# Side-chain changes in a minibinder against a Corynebacterium DUF3806 protein

The starting design is a 69-residue minibinder that lays its first helix against a DUF3806 domain-containing protein from Corynebacterium.

Target sequence: MSEFDQNIALGRELFGDTLDSYERSAQSLLESWDQDFSDAALTELDQILLRAYGLESDYADKVLGALGLPVPEEAEYVTMLLGQALVATGQWEWALVWAPPKIPGEITFTYCLARADHEQLLFPGSWVKMAVFGTAPEEPLDAAPGLAWALGSARDYL

Starting binder: GFEIEFKNIEQLRLFAEVFLQQNKEQPFEDGSPVTDLDAVDLFEKWIEETLKDTSLSREVLEELREKYQ

Backbone model:
Amino acid sequence: MSEFDQNIALGRELFGDTLDSYERSAQSLLESWDQDFSDAALTELDQILLRAYGLESDYADKVLGALGLPVPEEAEYVTMLLGQALVATGQWEWALVWAPPKIPGEITFTYCLARADHEQLLFPGSWVKMAVFGTAPEEPLDAAPGLAWALGSARDYL
Amino acid sequence: GFEIEFKNIEQLRLFAEVFLQQNKEQPFEDGSPVTDLDAVDLFEKWIEETLKDTSLSREVLEELREKYQ
């Protein structure tokens, strides 16, 4: 039994209809995208993200302030698009999993990709967050790192 | 943003197991480890603060406290 089995099962038990609806929406986005995930395509997605966060100009001055804002719709759409592309390979499925709480007693469910054997999880929302904000948000950046960097080895599946 | 509603005691038991596991993954702020009984206390507090209907929770809490005595 995978260390993730109970967490994945819980998400399915509590939010199965939500997961099914999320996957249907993600599939629609993938079909509408109708492009590859080349460097040029990822750069296009980077620009969509920067526009959504208001970071097209003066990035270094604005980026810390943007961290405090609600996540824009477009960031979730890019998350869903990238994750669904991996689901389409047949090796991954959407899951809702519980991360260890930062505040005792709080609950946070996060969409992720579970490998079919449940031995590995990938978090497309983290790719999008890192593409805009990097890994150390308290340190100033001159520019957004971008999805090509944030995806790392996960890019090999695309 | 996810609302939690338990249909039956088996769902609550599964939730409790994951809750205890996740809360033991990080120490308390002072660095001391979260024990099994500490995690049960956190779970009971979460129930009291969050759930409107606690009819199933008494049995699950009693089971957990018996298990980790």

On that helix, binder L14, F15, V18 and F19 cover a mostly hydrophobic patch around target L10, W98 and I107, with polar contacts at its edges. The binder's N-terminal loop and second helix add further packing. All structures and outcomes here are computed, and none has been checked by experiment.

Each mutant is compared with the template, meaning the best design so far.

## L to F at position 14

Binder L14 rests against target A9 and L10. For predicted binding, changing it to F is harmful. The mutant has no reliable pose, so crowding by the ring is only a guess.

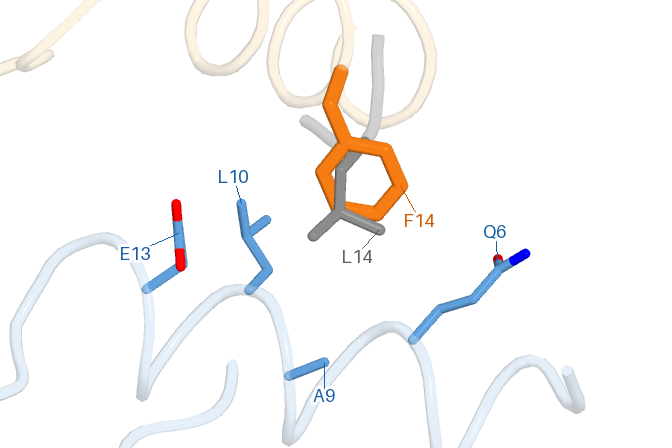
L to F at position 14, with the old side chain gray, the new one orange, and target Q6, A9, L10 and E13 blue. Throughout, dashed lines are the polar contacts of just the one model drawn; the text counts only contacts that most of the models share.

## F to M at position 15

Binder F15 sits among target L10, W98 and I107. Placing M in the template leaves predicted binding about where it was. Its placement is uncertain, but methionine may supply enough hydrophobic bulk to stand in.

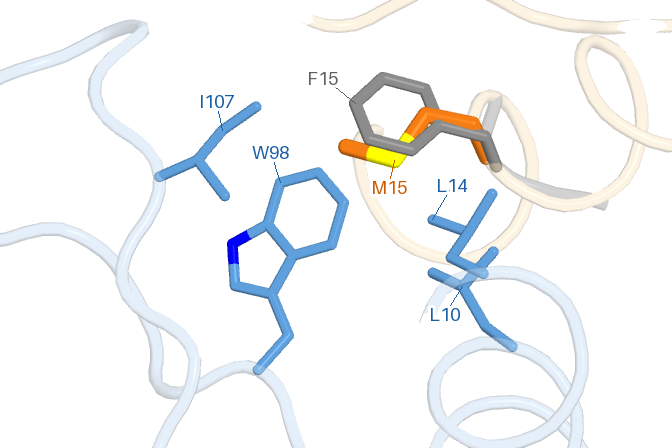
F to M at position 15, overlaid on the template's pose beside target L10, L14, W98 and I107.

## E to I at position 5

Binder E5, in the N-terminal loop, only grazes target L14. Honestly, the I mutant looks like a step backward in the prediction. No dependable pose emerges, and the old contact does not explain the loss.

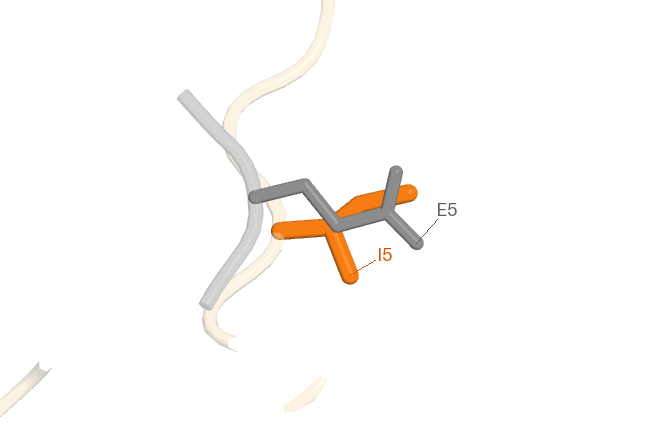
E to I at position 5, overlaid on the template's pose, with no target residue near enough to draw.

## Q to T at position 22

Binder Q22 leans on target W98 and P100. For modelled binding, the change to T is inconsequential. T22 keeps target W98, but both it and binder E25 lose target P100. Binder L14 picks up target E13, which may compensate.

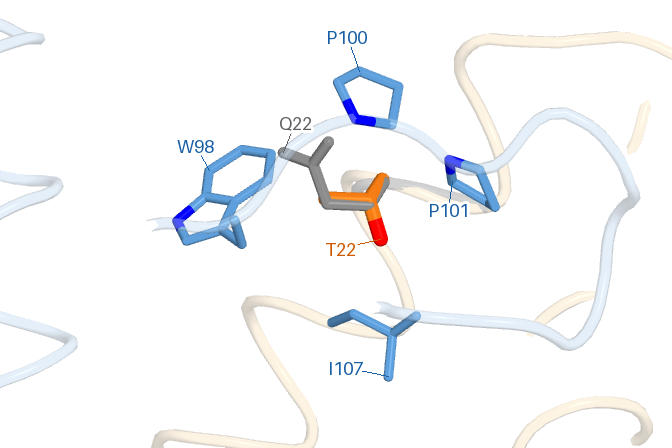
Q to T at position 22, with the template overlaid on the new pose beside target W98, P100, P101 and I107.

## E to Q at position 17

Binder E17 hydrogen-bonds to target Q6. Putting Q here leaves computed binding essentially unchanged. The amide also bonds to target Q6, suggesting that this contact needs no negative charge.

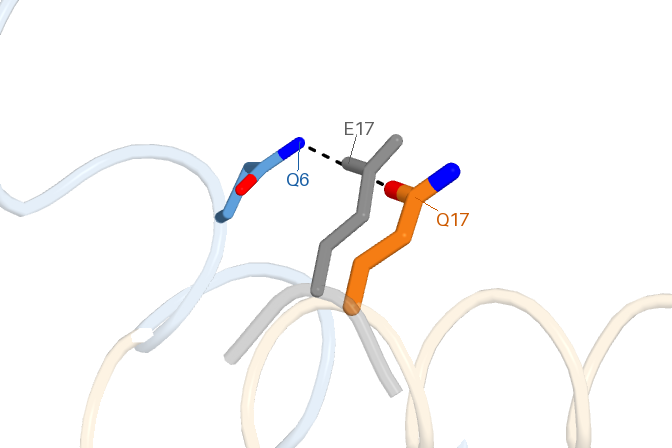
E to Q at position 17, beside target Q6.

## W to H at position 46

Binder W46 reaches from the second helix to target I107. The H mutant looks like a setback for predicted binding. It cannot be placed with confidence, but a smaller, more polar ring plausibly covers isoleucine less well.

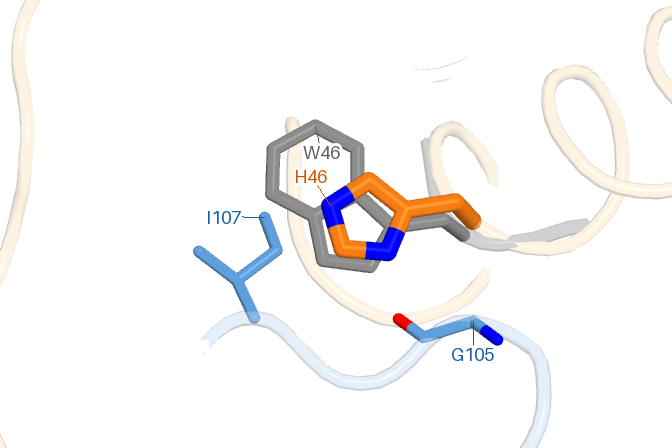
W to H at position 46, overlaid on the template's pose near target G105 and I107.

## F to W at position 19

Binder F19 contacts target W98 and G105. For expected binding, changing it to W makes little difference. The site may tolerate either aromatic, though the mutant's pose is too uncertain to show how.

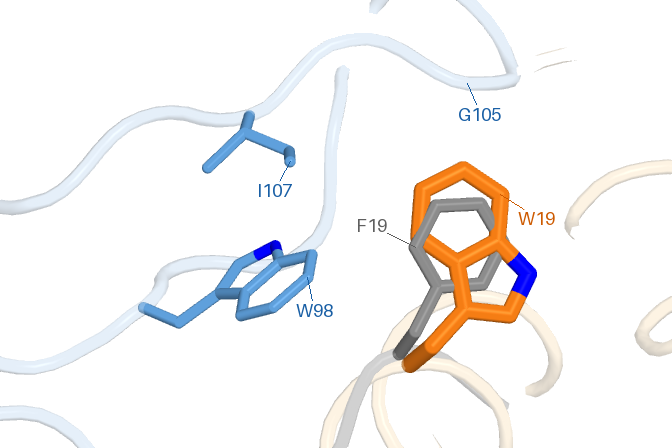
F to W at position 19, overlaid on the template's pose near target W98, G105 and I107.

## V to L at position 18

Binder V18 nestles among target Q6, N7, L10 and W98. L, when placed in the template, shifts predicted binding unfavorably. There is no trustworthy pose, but such an enclosed site probably lacks room for a longer side chain.

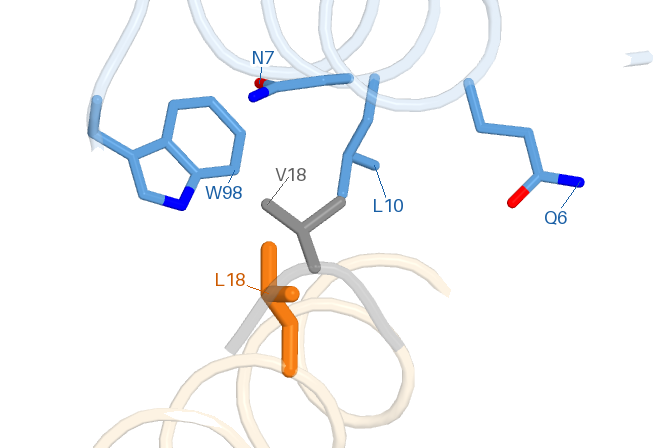
V to L at position 18, among target Q6, N7, L10 and W98.

## F to V at position 15

Here V replaces the binder ring that touches target L10, W98 and I107. As modelled, this mutant looks like a step backward. Its pose is unresolved, but valine may be too short to span a space that phenylalanine or methionine can fill.

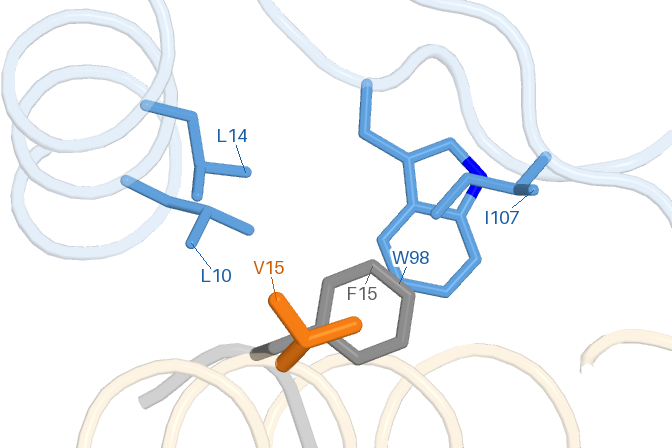
F to V at position 15, with target L10, L14, W98 and I107.

## E to K at position 25

Binder E25 lies against target P100 at the end of the first helix. For predicted binding, the change to K is strongly beneficial. K25 keeps that contact and forms a salt bridge with target E3, while binder Q21 now touches target E3 and hydrogen-bonds to target Q6. Reversing the charge probably turns repulsion into attraction. This mutant becomes the template.

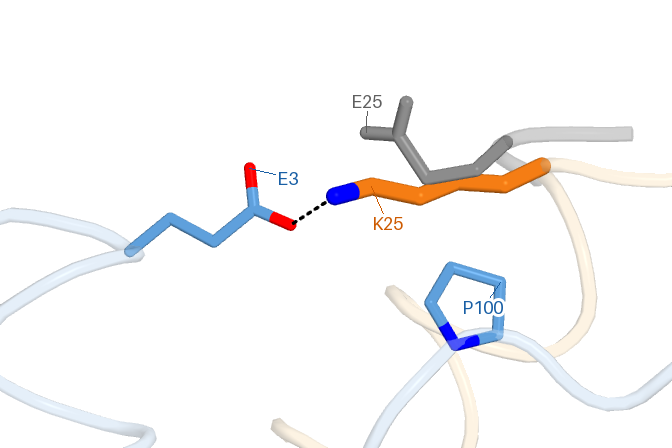
E to K at position 25, with target E3 and P100.

## L to G at position 14

In this template, binder L14 rests on target L10. Putting G here shifts computed binding sharply for the worse. Glycine makes no lasting target contact, although binder Q11 gains one with target L14. Removing the side chain likely costs both hydrophobic packing and helix stability.

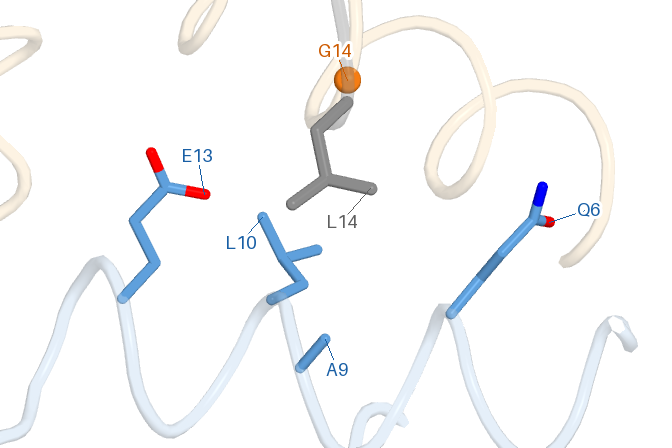
L to G at position 14, with target Q6, A9, L10 and E13.

## Q to F at position 26

Binder loop residue Q26 touches target P100 and hydrogen-bonds to the backbone of target P101. Honestly, the F mutant looks like a loss in the prediction. The ring meets both prolines but cannot make the hydrogen bond. Binder F15 gains target F109, yet binder V18 loses target Q6 and N7, and binder F19 loses target W98, suggesting a less well seated helix.

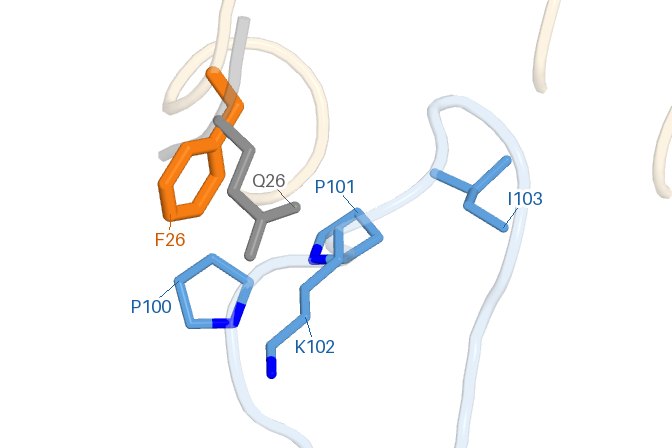
Q to F at position 26, beside target P100, P101, K102 and I103.

## F to Y at position 15

Binder F15 currently contacts target L10, L14, W98 and I107. For modelled binding, the change to Y is harmful. Y15 trades target L10 and W98 for F109. Binder V18 and F19 lose some of their partners, while binder F19 and Q22 pick up target E106 and I107, respectively. The hydroxyl may fit this greasy site poorly and displace the helix.

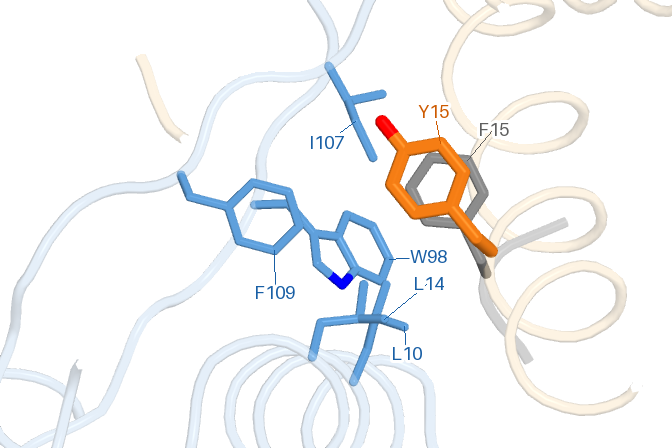
F to Y at position 15, with target L10, L14, W98, I107 and F109.

## E to K at position 62

Binder E62, on the third helix, has no consistent contact with the target. K, when placed in the template, shifts predicted binding favorably. It has no such contact either, so the interface offers no direct explanation. Longer-range electrostatics with this acidic target is one possibility. K62 is carried forward alongside K25.

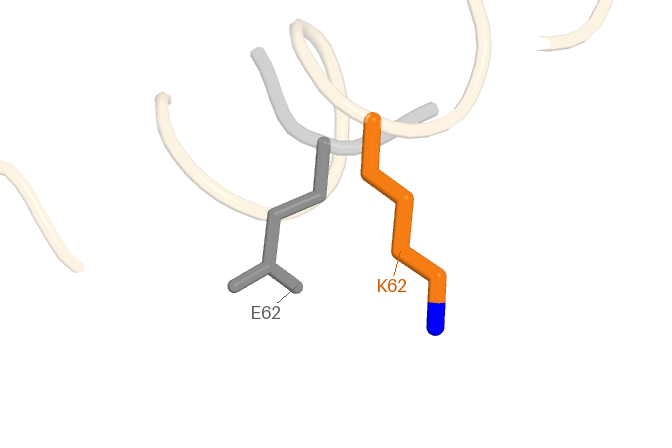
E to K at position 62, with no target residue near enough to draw.

## E to S at position 17

Binder E17 now only brushes target Q6. The S mutant looks like an improvement in computed binding. S17 hydrogen-bonds to target Q6, and binder Q11 gains a bond to the backbone of target E13. Since neutral Q makes little difference in the starting design, serine's shortness may matter more than the lost charge. S17 joins the template.

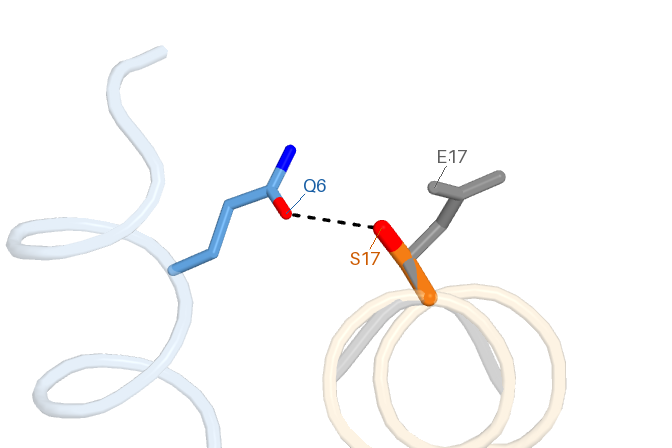
E to S at position 17, beside target Q6.

## Q to H at position 11

Binder Q11 hydrogen-bonds to both the side chain and backbone of target E13. For predicted binding, the change to H is very harmful. H11 lies against that glutamate and keeps the side-chain bond but loses the backbone one. The rigid ring probably cannot match the geometry of glutamine's amide.

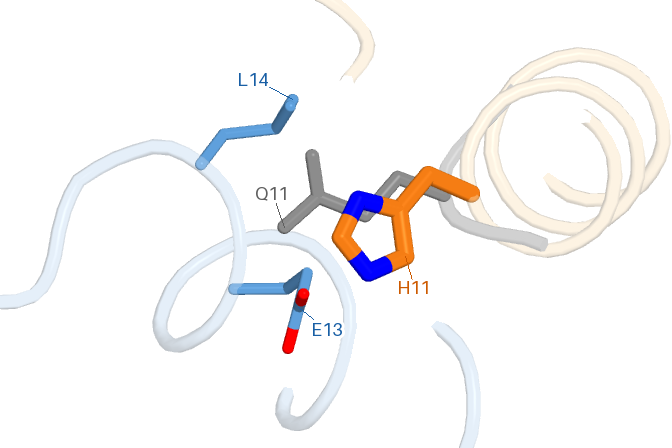
Q to H at position 11, with target E13 and L14.

## F to Y at position 15, alongside S17 and K62

In the updated template, binder F15 touches target L10, W98 and I107. Placing Y here makes expected binding far worse. Y15 loses those partners and touches only target L14, again suggesting that the site has no good place for a hydroxyl.

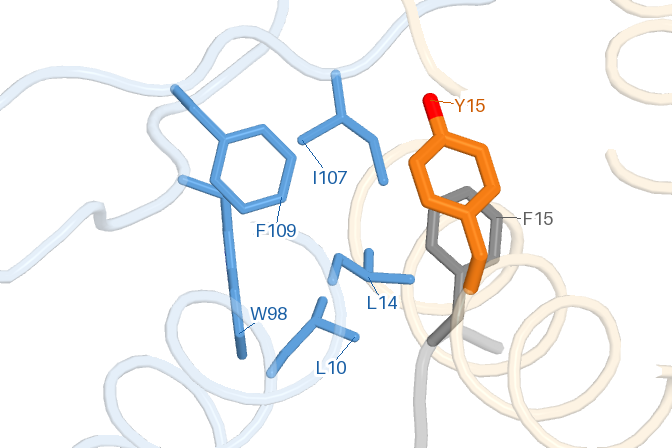
F to Y at position 15 in the updated template, with target L10, L14, W98, I107 and F109.

## The best design and what the target wants

The best design carries E to S at position 17, E to K at position 25 and E to K at position 62. Its interface is confidently modelled, and its predicted binding is far better than the start's.

Final binder: GFEIEFKNIEQLRLFASVFLQQNKKQPFEDGSPVTDLDAVDLFEKWIEETLKDTSLSREVLKELREKYQ

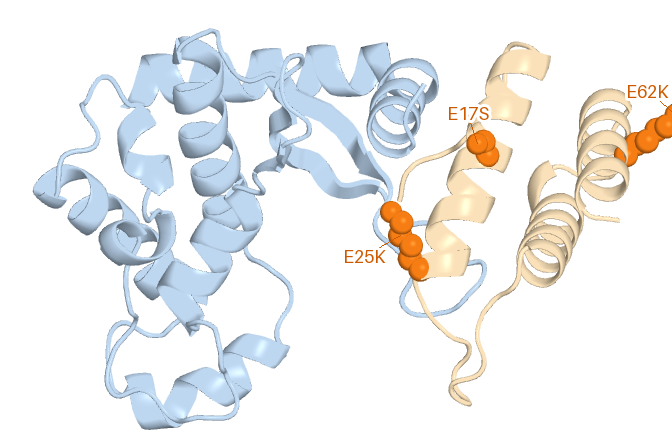
The final complex, with the target pale blue, the binder pale orange and the side chains that differ from the start as orange spheres.

The predictions favor a closely fitted hydrophobic face over target L10, W98 and I107. On the binder, that means leucine at 14, phenylalanine at 15 (methionine is about equal), compact valine at 18, an aromatic at 19 and tryptophan at 46. Binder F2, I4, F6, F28 and L42 extend the packing, though no mutant tests them.

Around that face, they favor polar side chains of suitable reach: binder Q11 for target E13, binder S17 for target Q6, and glutamine over phenylalanine at binder position 26. Lysine is preferred to glutamate at binder position 62 and especially at 25, near target E3. The K25 salt bridge is absent from the final model, so the local charge may matter more than one fixed pairing.

On the binder, the predictions argue against F or G at 14, V or Y at 15, L at 18, H at 11 or 46, and I at 5.